Designing an antibody Fv against a MoaD/ThiS family protein

The target is a MoaD/ThiS family protein from Streptosporangiales: MTTFRVSGALLRFTDFQPRLRVADGTVQSAIDELVGRYPGMAEVLYDRNGRLRRTHRFALNGELLTGRFLHLEVGSDDQIDILLAVSGG

The starting heavy chain (HC) and light chain (LC), each numbered sequentially: VH: EVQLVESGGGLVKPGGSLRLSCAASGFTFSDHAMSWVRQTPEKRLEWVATISFRGSRRYFPDSVQGRFTISRDNAKNSLYLQMNSLRAEDTAVYYCARIEKNEFIKAMDSWGQGTTVTVSS VL: DIVMTQTPLSLSVTPGQPASISCKSSQSLEDYTDNNYLNWYLQKPGQSPQLLIYLASNRFSGVPDRFSGSGSGTDFTLKISRVEAEDVGVYYCLQLYDYPYTFGGGTKVEIK

Backbone model:
């Protein structure tokens, strides 16, 4: 099982569960399982055209995901973070 | 102060092996992905490997895939590069580099001084 | 793989004059958040590379404001408004958009 971590405003869409286990697969399949379990996340993460909104970013094992990251493999030791895309310090 | 110190470089014949080490201090090592980057005698920079902060994921270019292994020991604040089946084109200065963990900065923000690997008959 | 092409290969500059270095990528480095994952590094003689610019245009901490980065997509520029003796070295661009991460071939900056 791969671990999703959500925090902040996203918690209301996962019944306030900060860590969620999903089947191993790809980043895309992990997101698909998350939004299938919590349908409210679909509108938060995707626009009406099915593209990822720029309001949130993803990290895998502490590294910011860029490029064609949706096809990257994920397994039972992996952690995916959903991050709010705001200016930090 | 962030410090990265590479060691283990040397002269080796083609087909041989070397293990490089990188000792980290001045930051929380287990929070950062780490990379190896090499600089050829022609001064070209080439990314060699990246390892995730827990060591669960490892990434390599095709030029070293299957010959090099990257590992880390977070208890010892140490990063390693095992280089096997070495070739002349692997001759380079090998740098250890830290990946910035800030979600708004994707960069190799700290580099060590390098260790020289020479692969020669 | 994303090919990074730097021009010129070398640049000889009178002290106090501007310098401009180009880096072009074979694919866009812009992600869905409109960020461009292009870094600039300076390697001074006898030293390891040091980060100058991240996300194409942001100066890293401690980098003088005479350094500026610009560009998006596939075309990026590093400018030095007034070159000083301490700016001598080789400048590299690096894309961190997709694996494998790739560097430009370098631009040597010298004082004449």

All structures and outcomes here are computed predictions, unconfirmed by experiment.

1. In CDR-L1, LC Y32 rests against target L52, R53, R54 and F69 and hydrogen-bonds to the H56 backbone. LC Y37 hydrogen-bonds to target R57 and touches L64 and T66. What happens to predicted binding with LC Y32W and LC Y37S? Result: It gets weaker, and the starting design stays. The variant cannot be placed reliably, so its contacts are unknown. Losing either well-connected tyrosine could be responsible.

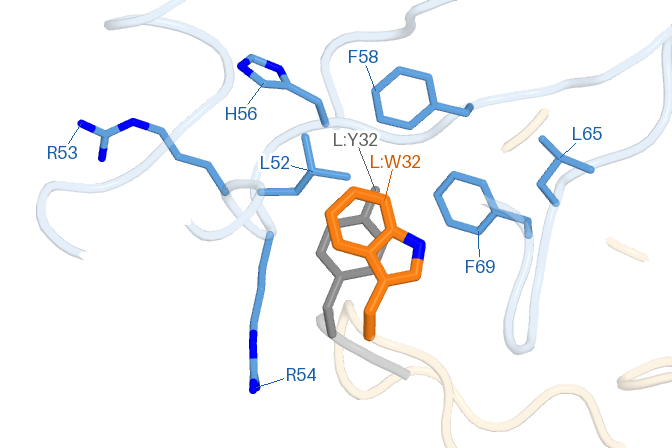
LC Y32W, with the old side chain gray, the new one orange, and target residues including L52, R54 and F69 blue. Dashes in these pictures mark polar contacts in a single prediction; the description keeps to bonds found in a majority of the models.

2. In CDR-H2, HC F53 lies against target N61 and G62, while HC S56 grazes target N61, D77 and D78. Are HC F53K and HC S56N predicted to harm binding? Result: No; the pair is advantageous and is carried forward. The lysine keeps the ring's contacts, and the asparagine hydrogen-bonds to target N61, D78 and the D77 backbone. The amide's longer reach may help, though neither substitution is tested alone.

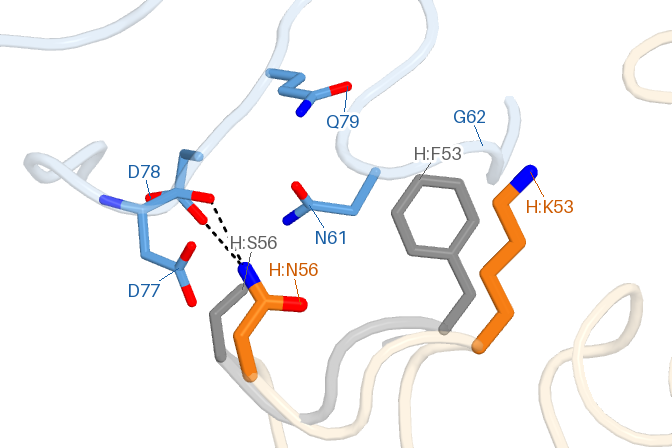
HC S56N and HC F53K beside target N61, G62, D77 and D78.

3. HC F104 in CDR-H3 contacts target R57, L84 and A85, and LC Y37 still bonds to target R57. Imagine the best design so far with HC F104V and LC Y37K. How would its affinity compare? Result: Much lower predicted affinity, so both are dropped. No dependable binding orientation emerges. Plausibly, removing both rings costs packing, and lysine repels target R57.

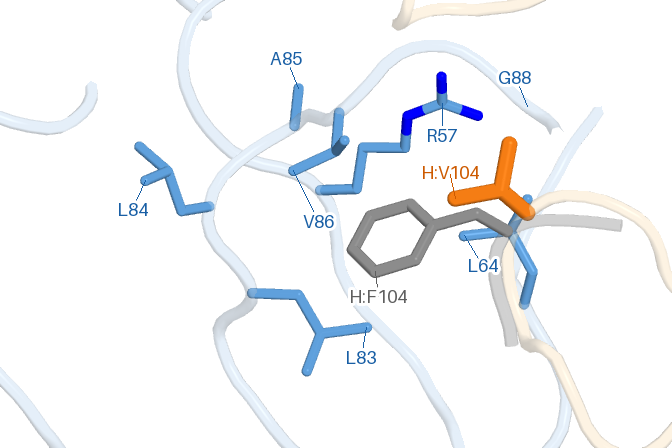
HC F104V, overlaid on the earlier design's pose, near target R57, L84 and A85.

4. HC F104 meets target R57, L84 and A85, and LC Y32 sits against target L52 to R54 and F69. Is the predicted effect of HC F104Y with LC Y32F positive, negative, or null? Result: Roughly null, and neither is kept. HC Y104 touches target L83 and V86 and bonds to the L84 backbone. LC F32 loses the bond to target H56 but contacts R54 and R57. Similar rings seem able to trade one set of contacts for another.

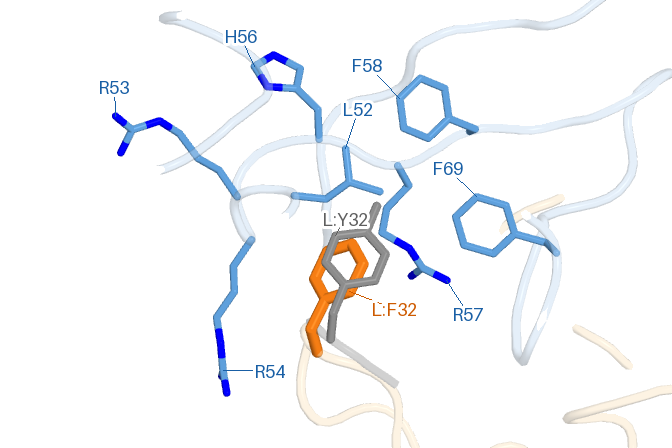
LC Y32F among target R54, H56, R57 and F69.

5. LC T33 leans on target R54, and LC Y37 bonds to target R57 beside L64 and T66. Is a variant with LC T33K and LC Y37F expected to bind more tightly than the best design so far? Result: No; predicted binding is weaker, and the pair is discarded. Its placement is uncertain. Likely liabilities are a positive charge near the target's arginines and the missing tyrosine hydroxyl.

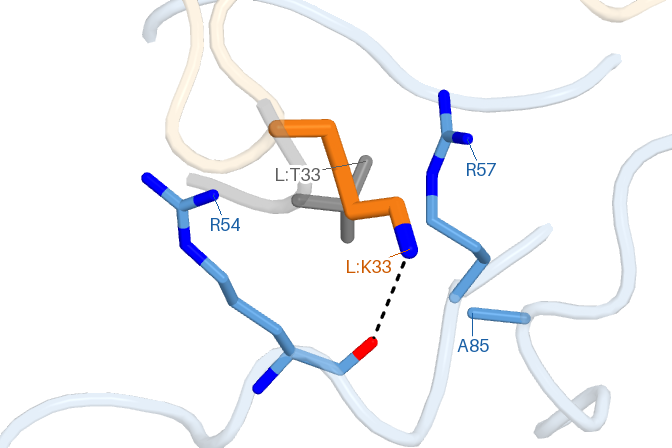
LC T33K near target R54, R57 and A85.

6. LC N35 in CDR-L1 brushes target R57, and LC L55 in CDR-L2 has no consistent target contact. What happens to predicted binding with LC N35K and LC L55G? Result: It improves, and both are kept. The contacts do not explain why: the lysine sits near the like charge of target R57, and the glycine makes no steady contact.

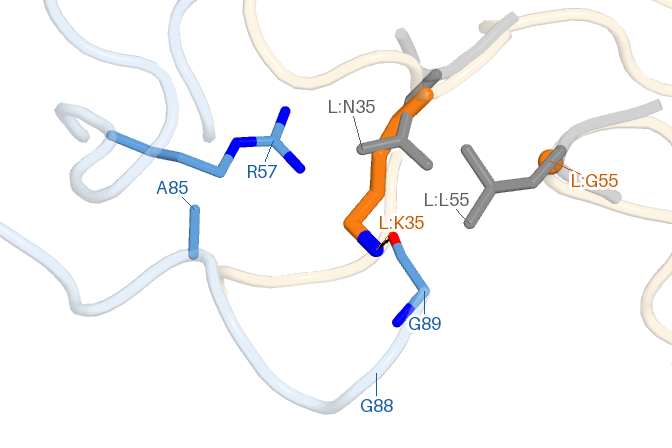
LC N35K and LC L55G with target R57, A85, G88 and G89.

7. HC F104 now rests on target L83, while LC Y97 in CDR-L3 bonds through its backbone to target T66 and G67. Are HC F104V and LC Y97R deleterious to modelled binding? Result: Yes, strongly, and neither is kept. The valine only skims the target. The arginine loses the bond to target G67 and approaches target R68. Reduced packing and charge repulsion may both contribute.

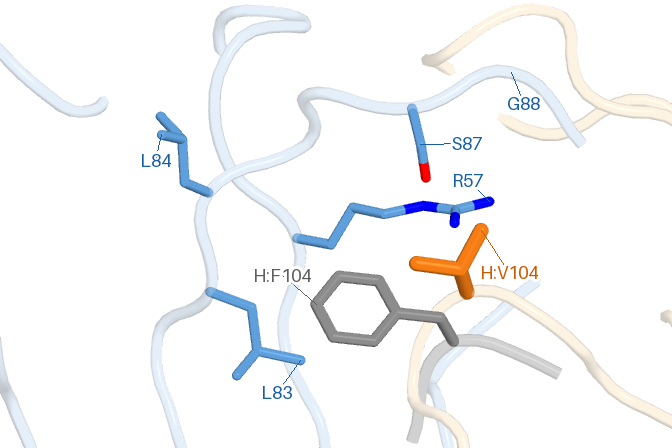
HC F104V near target R57, L83, S87 and G88.

8. HC N102 in CDR-H3 has no stable target contact. Imagine a binder differing from the best design so far only by HC N102T. How would its affinity compare? Result: Higher predicted affinity, so the substitution stays. Threonine just reaches target L64, but the binder shifts: HC K53 gains hydrogen bonds to target G62 and E63, while HC N56 loses its bond to target D78. The benefit is probably indirect, perhaps through loop shape.

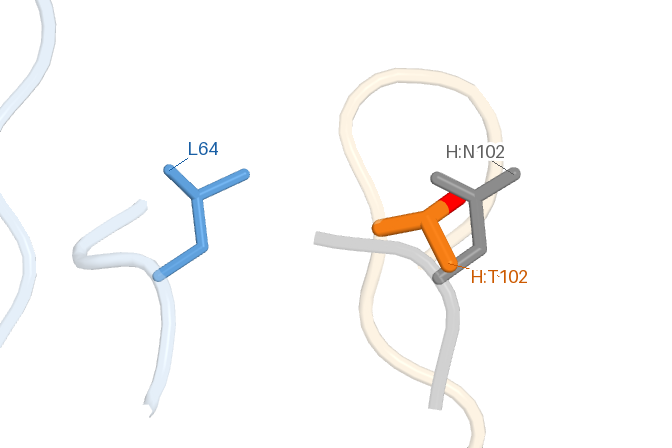
HC N102T near target L64, with the old binder overlaid on the new pose.

9. HC K106 in CDR-H3 hydrogen-bonds to target T66, and LC Y99 in CDR-L3 grazes target L72. Is the effect of HC K106V with LC Y99D on computed affinity positive, negative, or null? Result: Positive, and both are carried forward. The valine and HC K101 now pack against target T66, although HC K101 loses a salt bridge to target E63. The aspartate only brushes target H71 and L72. Valine may suit the threonine's methyl group, but the credit cannot be divided.

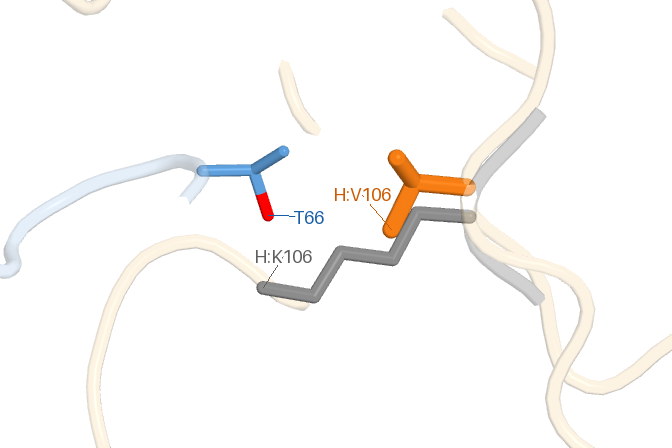
HC K106V beside target T66.

10. HC F104 now lies along target V86, G88 and G89, and LC D98 in CDR-L3 forms a salt bridge with target R68. Does the variant with HC F104L and LC D98E bind more tightly? Result: No, predicted binding is essentially unchanged, and neither is adopted. Glutamate preserves the salt bridge, suggesting either acid serves. Leucine makes no lasting contact, so the ring's contacts may be dispensable in this pose.

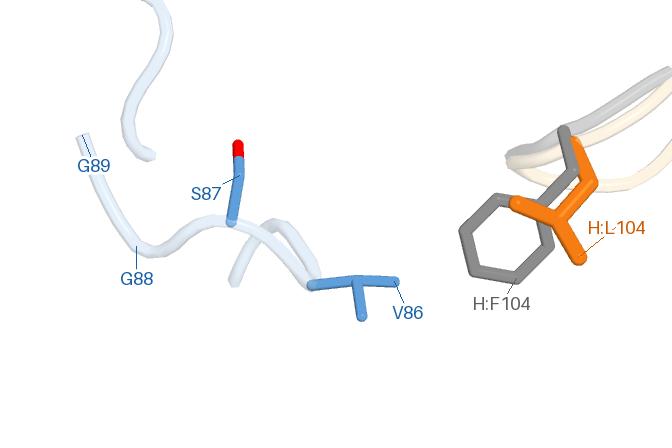
HC F104L alongside target V86 to G89.

11. HC S52 in CDR-H2 lightly touches target E63, and HC F104 contacts target V86, G88 and G89. What happens to predicted binding with HC S52N and HC F104N? Result: It gets weaker, and both are dropped. HC N52 grazes target N61 and E63, HC N104 grazes target G89, and HC K53 and HC E103 lose hydrogen bonds to target E63 and V86, respectively. Either asparagine may unsettle its neighbor.

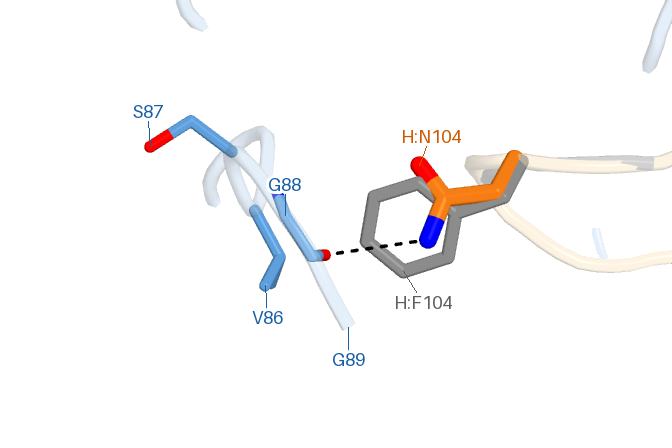
HC F104N alongside target V86 to G89.

12. HC K53 bonds to target G62 and E63, while LC Y32 engages target L52 to R54, H56 and F69. Are HC K53R and LC Y32W predicted to be deleterious? Result: Yes, severely, so the pair is discarded. Arginine retains the lysine's hydrogen bonds, whereas tryptophan keeps only target L52 and F69. A poor fit of the larger ring is the likelier cause, though it is not isolated.

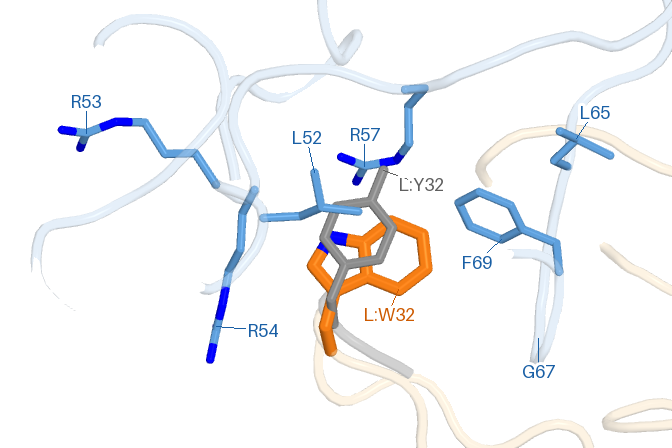
LC Y32W among target L52, R53, R54 and F69.

13. HC R54 in CDR-H2 skims target N61 and E63, and LC D99 skims target H71 and L72. Imagine the best design so far with HC R54L and LC D99Y. How would its affinity compare? Result: Higher predicted affinity, and both are kept, restoring the original LC tyrosine. Leucine scarcely reaches target N61 and tyrosine has no steady partner, so the contacts leave this gain unexplained.

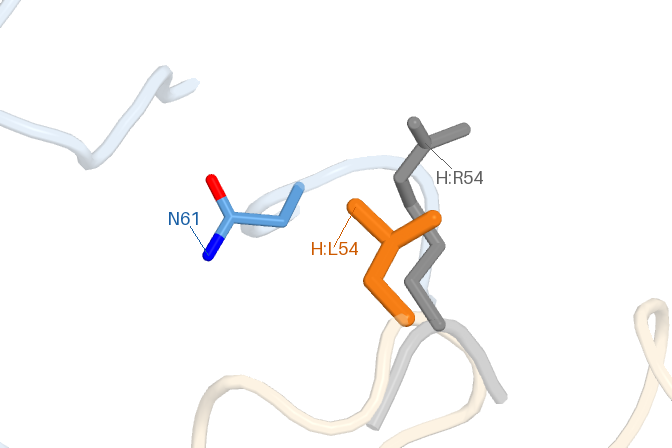
HC R54L near target N61.

14. HC S52 brushes target E63, and LC D98 pairs with target R68. Is the predicted effect of HC S52N with LC D98F positive, negative, or null? Result: Negative, and neither is kept. Phenylalanine lies against target R68 and H71 but cannot form the salt bridge, a plausible cost. The asparagine makes only marginal contact, yet it also appears in design 11 and may share the blame.

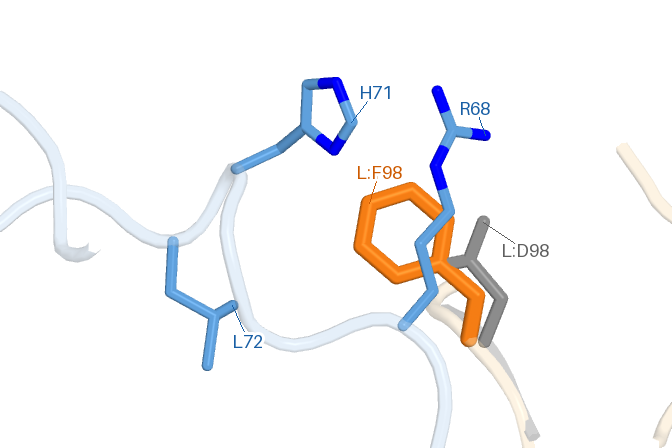
LC D98F beside target R68, H71 and L72.

15. LC Y32 nestles against target L52 to R54 and F69 and bonds to the H56 backbone. Does the LC Y32N variant bind more tightly than the best design so far? Result: No; predicted binding is weaker, and tyrosine stays. Asparagine bonds to the target L52 backbone but loses the ring's packing, and LC D31 lets go of target G67. This single substitution suggests that a hydrogen bond cannot replace the aromatic surface.

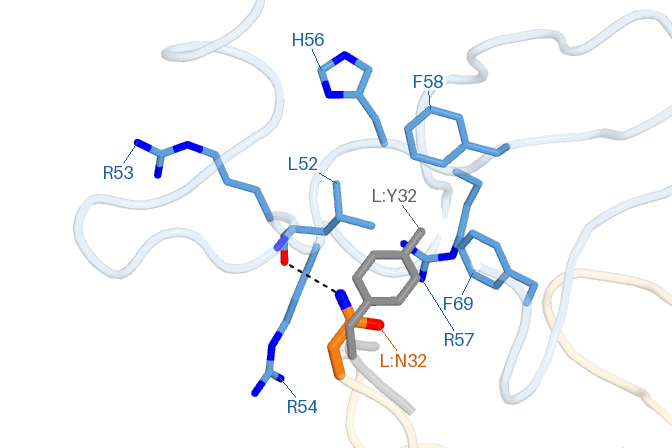
LC Y32N among target L52, R54, H56 and F69.

16. HC L54 grazes target N61, and HC V106 rests on target T66. What happens to predicted binding with HC L54K and HC V106P? Result: It gets weaker, and both are dropped. Lysine contacts target N61 and proline still meets T66, but HC K101 loses target T66 and HC E103 loses its salt bridge to target R57. Proline's constrained backbone may distort CDR-H3, though the lysine could also contribute.

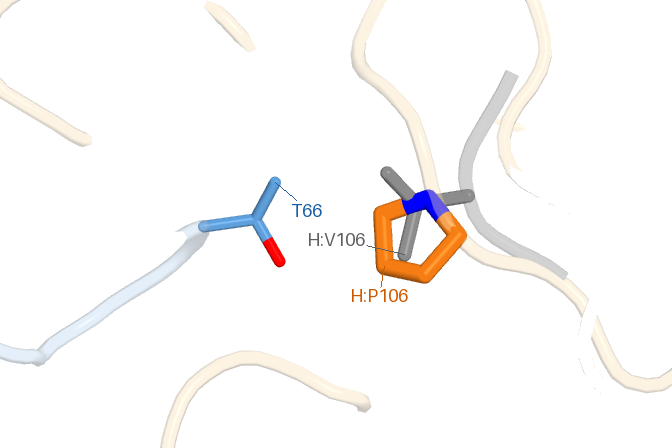
HC V106P beside target T66.

The overall best is design 13, which has a confidently modelled interface and is predicted to bind far better than the start. It carries HC F53K, R54L, S56N, N102T and K106V, with LC N35K and L55G: VH: EVQLVESGGGLVKPGGSLRLSCAASGFTFSDHAMSWVRQTPEKRLEWVATISKLGNRRYFPDSVQGRFTISRDNAKNSLYLQMNSLRAEDTAVYYCARIEKTEFIVAMDSWGQGTTVTVSS VL: DIVMTQTPLSLSVTPGQPASISCKSSQSLEDYTDKNYLNWYLQKPGQSPQLLIYGASNRFSGVPDRFSGSGSGTDFTLKISRVEAEDVGVYYCLQLYDYPYTFGGGTKVEIK

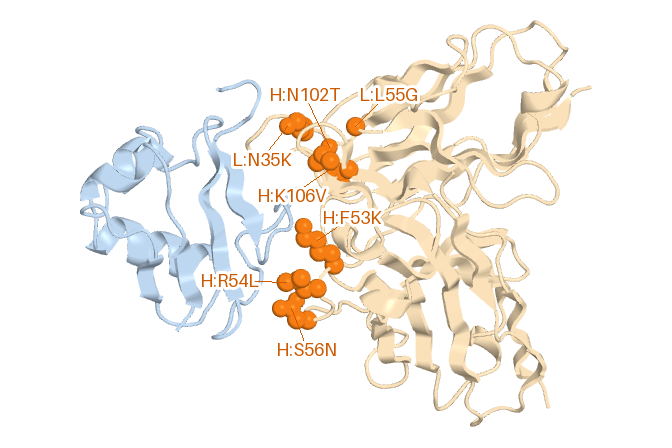
The final complex, with the target pale blue, the binder pale orange, and side chains that differ from the start as orange spheres.

For this target, the predictions favor tyrosine at LC 32, against target L52 to R54 and F69, with phenylalanine tolerated in one pairing. They also favor complementary charges: LC D34, LC D98 and HC E103 face target R54, R68 and R57, respectively, and HC R57 faces target D78. Around target T66 to R68, the favored design packs LC Y37, LC Y97, HC K101 and a compact nonpolar valine at HC 106. HC K53 supplies hydrogen bonds to target G62 and E63, threonine at HC 102 helps despite little contact, and HC 104 appears to accept phenylalanine, tyrosine or leucine.

The clearest thing to avoid is asparagine at LC 32. On the weaker evidence of paired substitutions, the predictions also disfavor tryptophan there, replacing LC Y37, removing the acid at LC 98, positive charges at LC 33 or LC 97, valine or asparagine at HC 104, asparagine at HC 52, and proline at HC 106.